# Minibinder design against phosphopantetheine adenylyltransferase

The target is phosphopantetheine adenylyltransferase from Chloroflexota.

Target sequence: MIRALYPGTFDPMHNGHIDIAQRAASIFDELVIGVYDAPPKKLLFNTEERVALVRQALAHLPNCSIVSFTGLTVECARSIDAGVIVRGLRNVADFEFEYQIGLANRKMAPEIELCCLVSSTEYIYLSSTIVKEVAGLDGDISAWVHPLIAQAMAARIAENRAGGPSANLPAQKGVTKTRGKLTHHG

Starting binder: SILDKFKDPQKKEIFLRVARAIVKEFEELFADDDLSDEEAARKYERISQEFIVLVKMLIYIISQ

A model of the two together, with the target as the first chain:
Amino acid sequence: MIRALYPGTFDPMHNGHIDIAQRAASIFDELVIGVYDAPPKKLLFNTEERVALVRQALAHLPNCSIVSFTGLTVECARSIDAGVIVRGLRNVADFEFEYQIGLANRKMAPEIELCCLVSSTEYIYLSSTIVKEVAGLDGDISAWVHPLIAQAMAARIAENRAGGPSANLPAQKGVTKTRGKLTHHG
Amino acid sequence: SILDKFKDPQKKEIFLRVARAIVKEFEELFADDDLSDEEAARKYERISQEFIVLVKMLIYIISQ
């Protein structure tokens, strides 16, 4: 039985992330998506929102579960008994850099392997930043994200434009006004 | 054989699972009569890159 961890911020999860998750879920017995618990003031969605959106986008994967975490990715992998960490690459050239960094980190957790999967070519240009920029300009993102994520982004952008004390500034960056609670595990 | 060079049984199983997935993708690609030449070339390129990554993974595992 091999459990894999696929870590990321996922603000939002886009079709490139789903592509990697689907392939990891077909390779390993269990796939855990690790949503990094980052402070919400630089993200479009808080941690609970990102976890919920990821769960919805990956609902078709019966062996997939979602956690949130703080601290080192290798410590998260240990806490869930994951033997492998999955990373997405745009192309094979990215592997040498990722693997050399991974070797340095493997001194901390030598029992955990790195698995790099290469993104489908239609997704190599995607990033959560590009998705947010285009959506903030009322562009069509339907080819890039799950329909429920597109719906959530449109709703959040409308909220930000209408938002209470946000002094008539367009909410193009996806900033939210929440009082975040930080949990540290180290 | 090269499979006897693995020291960690779990790392060996991870490698073999990824290898089998890549082989299956090549088999499915070559069996798919409905792909255009462009679609086939794009799929072949991605799977070939995955194979190169697998070989690099193997070298790093057995060198430890």

All structures and binding outcomes here are computed predictions, and none comes from an assay.

## K11E+I14R

The K11E+I14R mutant is predicted to bind far more weakly than the starting design. In the binder's first helix, Lys11 forms a salt bridge with target Glu113 and a hydrogen bond to the backbone of target Pro110, while Ile14 rests against the target's Ile2, Phe28 and Val84. The mutant cannot be placed reliably on the target. Reversing a paired charge and putting arginine into a hydrophobic patch could each be responsible.

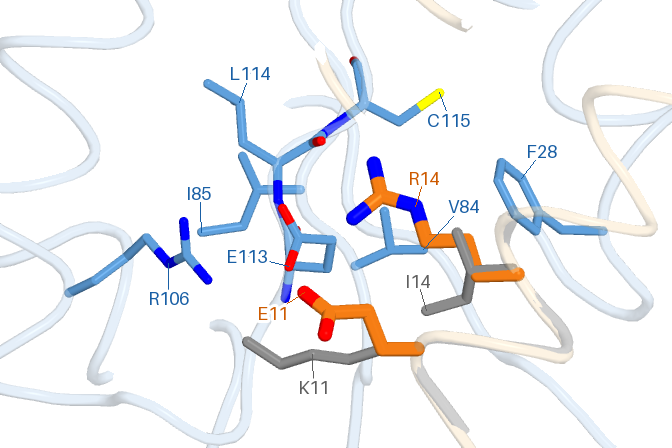
K11E+I14R overlaid on the earlier pose, with old side chains gray, new ones orange and target residues, including Phe28, Val84 and Glu113, blue. Each close-up shows one of several predicted models, with close polar atoms joined by dashes; some don't hold up in repeat predictions, and the text doesn't count them.

## V18N+I52V

V18N+I52V against the starting design: a large predicted advantage to the start. Binder Val18 only grazes target Ile27, Phe28 and Cys115, and Ile52, in the binder's second helix, leans on target Val92. No dependable complex emerges for the mutant. Asparagine may be too polar for its surroundings, or valine too short, but their effects are not separated.

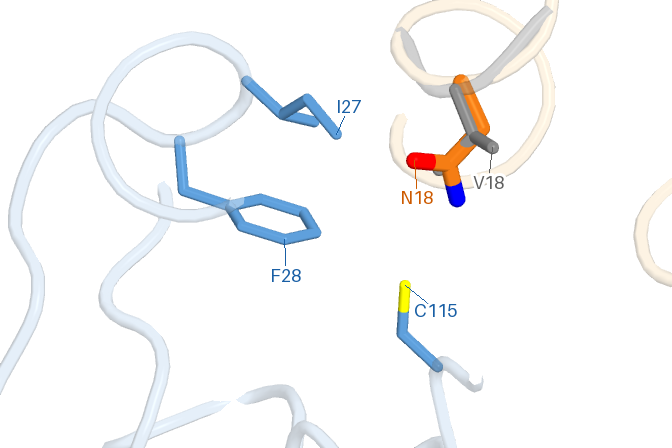
V18N overlaid on the earlier pose, near target Ile27, Phe28 and Cys115.

## E50T+K56S

With E50T+K56S, the binder is expected to hold the target less tightly. Binder Glu50 pairs with target Arg23, touches Leu117 and hydrogen-bonds to the Val118 backbone. Binder Lys56 lies along target Val92 and Phe95 and pairs with Glu96. The mutant's placement is uncertain, though both shorter side chains plausibly fail to reach these partners.

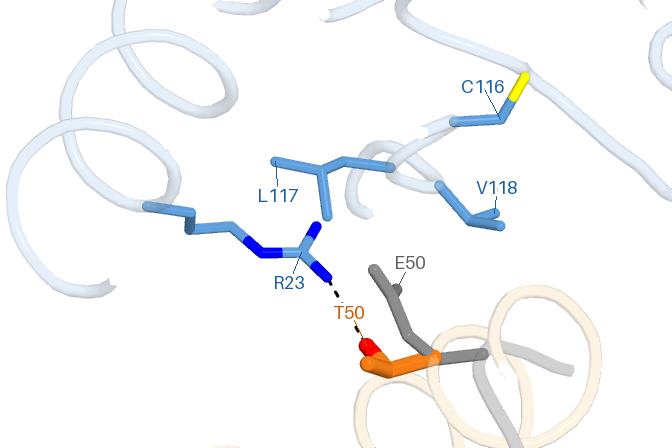
E50T beside target Arg23, Cys116, Leu117 and Val118.

## K11E

After K11E alone, the predicted affinity is much lower. No binding geometry stands out, but the change would replace the salt bridge to target Glu113 with repulsion, and glutamate cannot donate a hydrogen bond to the backbone of target Pro110. Since K11E is enough for a large decline, the earlier double mutant says little about I14R.

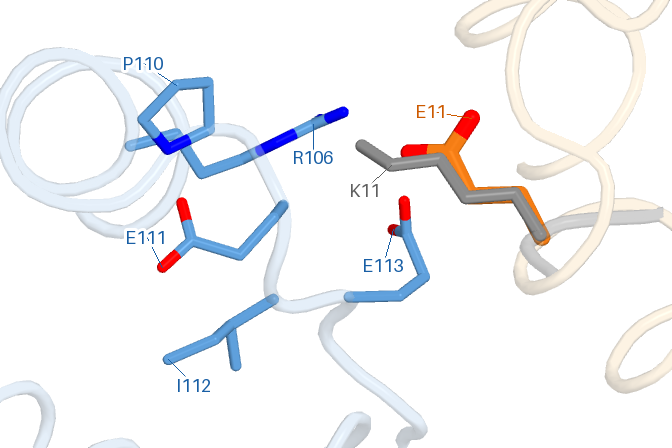
K11E superimposed on the earlier pose, near target Arg106, Pro110 and Glu113.

## R46Q

The bottom line on R46Q is poorer predicted binding. Binder Arg46, in the second helix, lies against target Val118, Ser119 and Ser120, close to the like charge of target Arg23. Removing that repulsion might seem helpful, yet the mutant has no well-defined position on the target. Arginine's packing probably outweighs the cost of its charge.

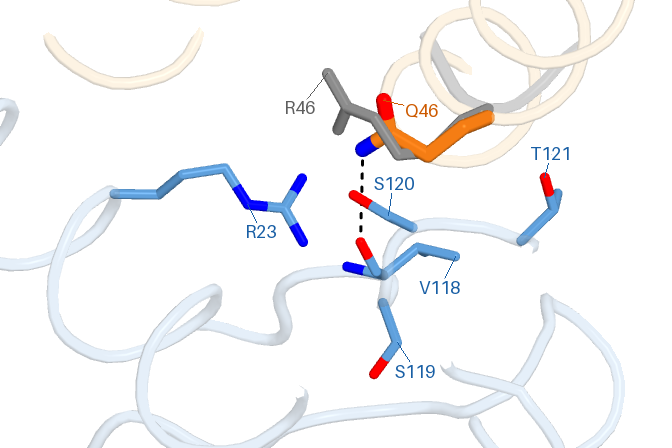
R46Q with target Arg23 and the stretch from Val118 to Thr121.

## I2L+R17Q

For I2L+R17Q, computed affinity shows a steep decline from the start, which is still the best design so far. The binder's own Ile2 makes no lasting contact with the target. Binder Arg17, however, touches target Ile2, hydrogen-bonds to the Ile27 backbone and forms a salt bridge with Asp29. R17Q is thus the likelier cause, although it is not isolated and the mutant's contacts are unresolved.

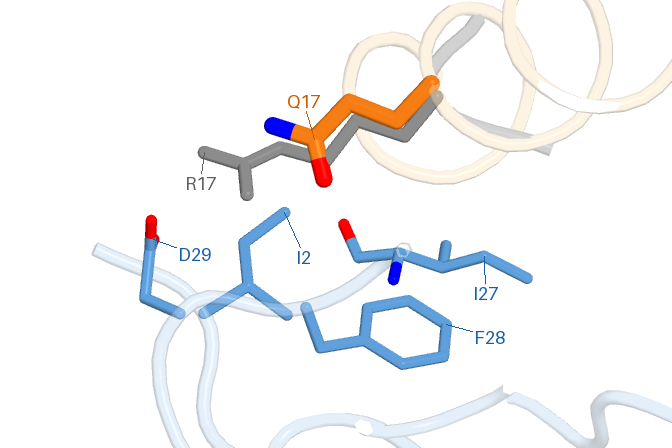
R17Q overlaid on the earlier pose, among target Ile2, Ile27, Phe28 and Asp29.

## I14P

The I14P mutant is predicted to show much weaker binding than the best design so far. It finds no convincing fit on the target. Proline would give up much of isoleucine's hydrophobic contact with target Ile2, Phe28 and Val84. It also lacks the backbone NH that helices rely on, so it may distort the binder's first helix.

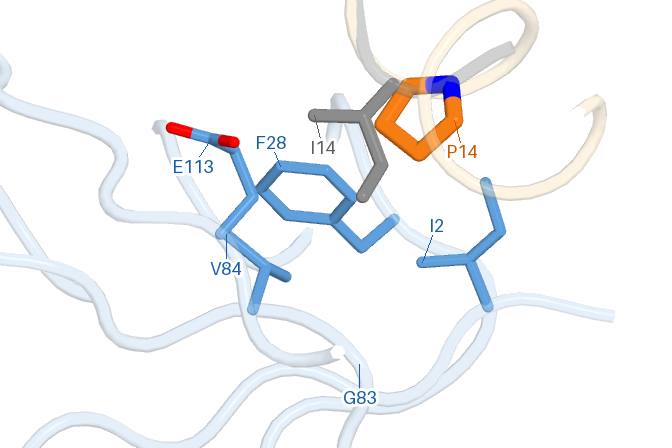
I14P superimposed on the earlier pose, facing target Ile2, Phe28 and Val84.

## R17H

R17H against the best design so far: the prediction strongly favors the existing design. The mutant's orientation is uncertain, but this change alone shows that binder Arg17 matters. Histidine is shorter and mostly neutral, so it probably cannot pair with target Asp29 while also reaching the backbone of target Ile27.

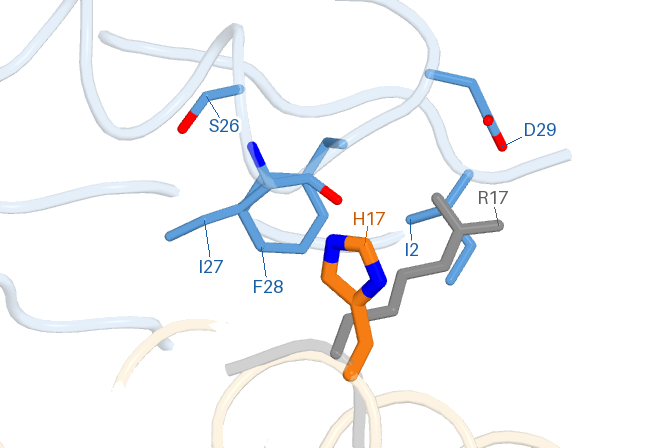
R17H overlaid on the earlier pose, near target Ile2, Ile27 and Asp29.

## V53F

With V53F, the binder is expected to bind far less avidly. Binder Val53 nestles among target Leu89, Val92 and Phe95. Phenylalanine keeps the hydrophobic character, yet no trustworthy complex results. The ring is probably too large for the space and would hold the second helix away from the target.

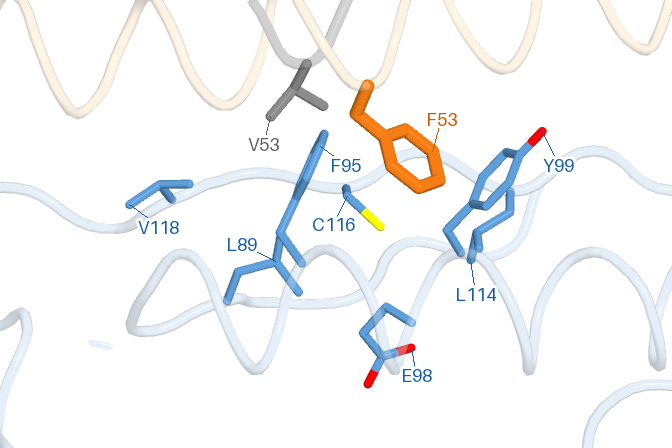
V53F among target Leu89, Phe95, Tyr99 and Cys116.

## K56F+M57F

After K56F+M57F, the modelled affinity is lower. Replacing binder Lys56 removes its salt bridge to target Glu96, while binder Met57 only brushes target Phe95, Glu113 and Leu114 to begin with. Where the rings end up is unclear. The lost charge pair or crowding by adjacent phenylalanines could contribute, and neither change can be blamed alone.

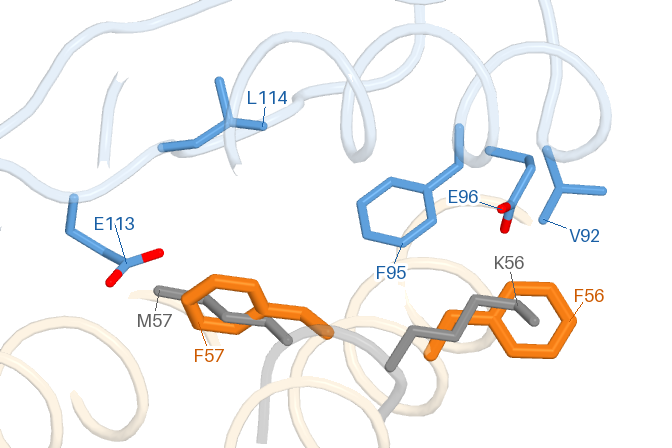
K56F+M57F with target Val92, Phe95, Glu96, Glu113 and Leu114.

## R17Y

The bottom line on R17Y is much poorer predicted binding. The mutant has no reliable bound arrangement. Tyrosine offers bulk and a hydrogen-bonding hydroxyl but no positive charge for target Asp29, which suggests that size and polarity cannot stand in for binder Arg17.

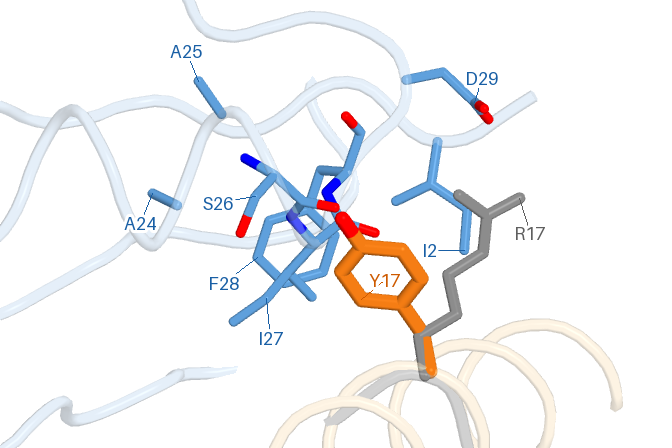
R17Y superimposed on the earlier pose, near target Ile2, Ile27, Phe28 and Asp29.

## K56F+Y60H

For K56F+Y60H, computed affinity shows a large improvement over the start. Beforehand, binder Lys56 and Tyr60 both engage target Phe95 and Glu96, with the lysine also on target Val92 and the tyrosine on target Tyr99. Now binder Phe56 rests on Phe95, and binder His60 lies against target Tyr99 and Arg106. The histidine hydrogen-bonds to target Arg106 and Glu113, and its backbone also bonds to Arg106. Binder Lys11 gains packing against Glu113 as well.

Histidine can both donate and accept hydrogen bonds, which may suit a site lined with opposite charges. Neither change is tested alone, and the contrast with K56F+M57F shows that the accompanying change matters. Both are carried forward in the new best design so far.

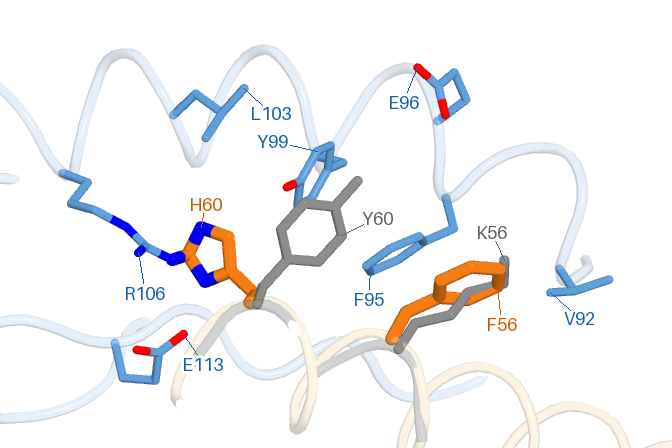
K56F+Y60H with target Phe95, Glu96, Tyr99, Arg106 and Glu113.

## R17L+I61V

Adding R17L+I61V is predicted to give far weaker binding than the best design so far. Leucine cannot reproduce the polar bonds from binder Arg17 to target Asp29 and the Ile27 backbone, and valine trims binder Ile61 where it meets target Glu113. The mutant cannot be positioned with confidence. Earlier results make R17L the main suspect without clearing I61V.

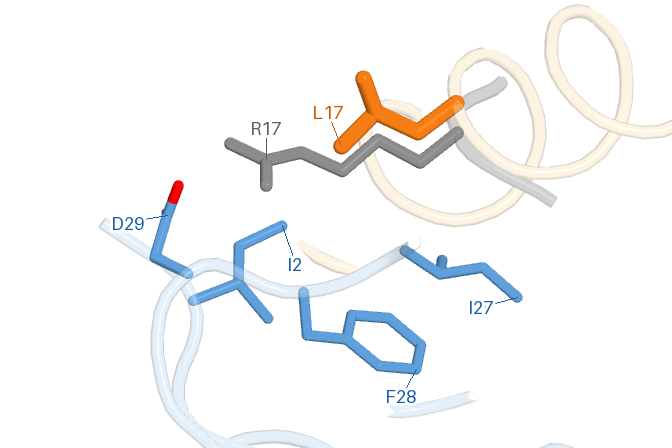
R17L overlaid on the earlier pose, beside target Ile2, Ile27 and Asp29.

## R17F+V53R

R17F+V53R against the best design so far: a large predicted advantage to the existing design. Phenylalanine removes the salt bridge to target Asp29. Binder Val53, which now sits against target Phe95 and Cys116, becomes long and charged in a nonpolar spot. No credible binding mode is found, and either change could account for the loss.

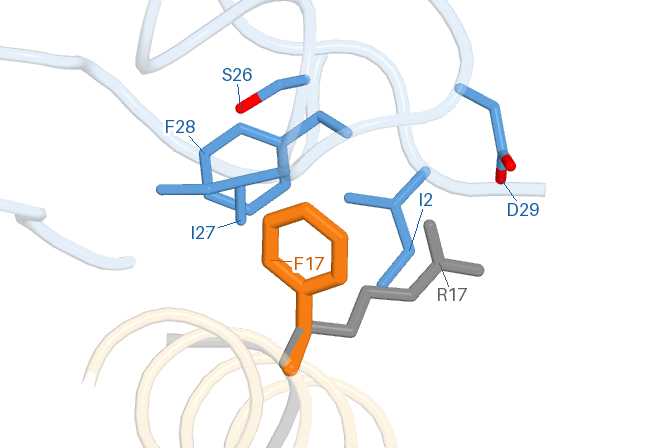
R17F superimposed on the earlier pose, near target Ile2, Phe28 and Asp29.

## R46Q on the K56F+Y60H design

With R46Q, this binder too is expected to bind less avidly. Here the new contacts can be read: binder Gln46 hydrogen-bonds to the backbone of target Val118 and Ser119 and stays against Ser119 and Ser120. It loses arginine's packing against target Arg23 and Val118. The added hydrogen bonds apparently do not repay that loss.

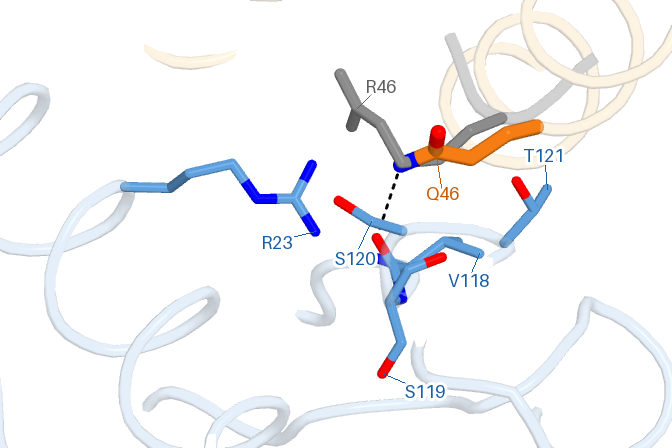
R46Q beside target Arg23, Val118, Ser119 and Ser120.

## E50Q

After E50Q, the predicted affinity is much higher. Binder Gln50 gives up the salt bridge to target Arg23, keeps its packing against target Leu117 and Val118, and hydrogen-bonds to the backbone of Cys116 as well as Val118. Unlike a carboxylate, an amide can donate as well as accept, which probably suits the backbone groups of this target strand.

Target Arg23 finds another partner in binder Glu25. Binder Arg46 also gains a hydrogen bond to the target's Val118 backbone, and binder Arg17 settles against target Ile27. E50Q joins K56F+Y60H in the best design so far.

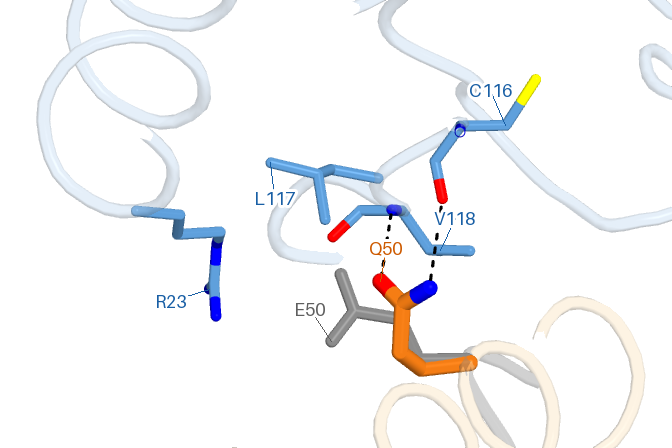
E50Q with target Arg23, Cys116, Leu117 and Val118.

## R46K

The bottom line on R46K is far poorer predicted binding. Binder Lys46 leaves arginine's contacts with target Arg23 and Val118 through Ser120, instead touching target Thr121 and bonding to the Arg90 backbone. Binder Glu25 loses its salt bridge to Arg23. Binder Gln50 gains a hydrogen bond to that arginine, and binder Lys11 is no longer near the like charge of target Arg106, but these do not compensate. Arginine's broad, flat end seems to supply something that charge alone does not.

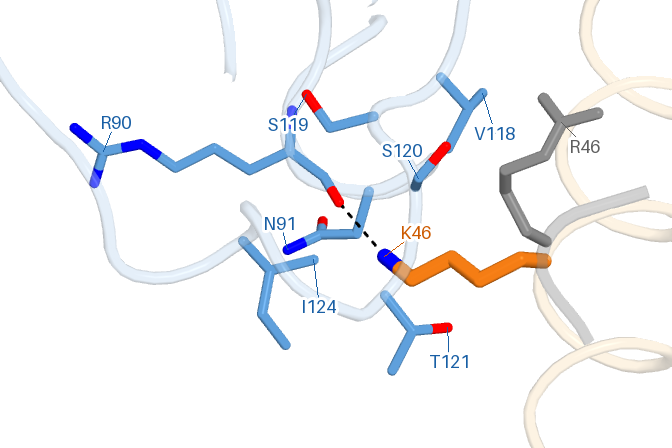
R46K with target Arg90 and the stretch from Val118 to Thr121.

## R46Y

For R46Y, computed affinity declines from the best design so far. Binder Tyr46 preserves the packing against target Arg23 and Val118 through Ser120, and hydrogen-bonds to Arg23. However, the bond to the Val118 backbone disappears, binder Glu25 no longer pairs with Arg23, and binder Gln49 loses contact with target Asn91. The retained packing may explain why tyrosine costs less than lysine.

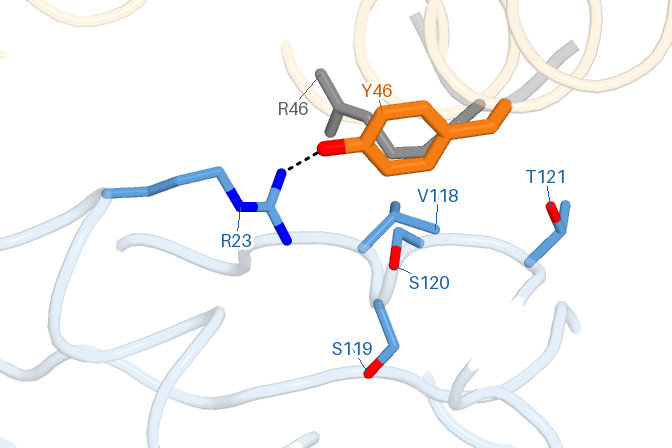
R46Y beside target Arg23, Val118, Ser119 and Ser120.

## E50Q+K56F+Y60H

The best design overall carries E50Q+K56F+Y60H. It is predicted to bind far better than the start, and its interface is modelled with confidence.

Final binder: SILDKFKDPQKKEIFLRVARAIVKEFEELFADDDLSDEEAARKYERISQQFIVLVFMLIHIISQ

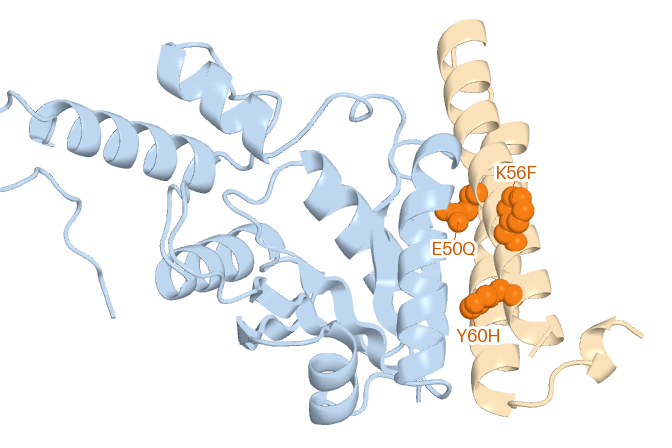
The whole final complex, with the target pale blue, the binder pale orange and the E50Q+K56F+Y60H side chains as orange spheres.

## What the target wants from a binder

On the binder's first helix, the predictions favor positive side chains flanking a hydrophobic one: Lys11 for target Glu113, Arg17 for target Asp29 and the Ile27 backbone, and Ile14 for the target's Ile2, Phe28 and Val84. Binder Glu25 supplies an acidic partner for target Arg23.

On the second helix, they favor Arg46 lying along target Val118 to Ser120, a neutral amide at position 50 for the backbone of target Cys116 and Val118, and a compact hydrophobic residue at position 53. Binder Phe56 and His60 are favored as a pair, giving an aromatic contact with target Phe95 and hydrogen bonds to target Arg106 and Glu113.

In the binder, the predictions disfavor an acid at position 11, proline at 14, bulk at 53, and every replacement tried for Arg17 or Arg46. Charge pairing alone is an incomplete guide: the favored design gives up the starting salt bridges at positions 50 and 56 and keeps Arg46 beside a like charge.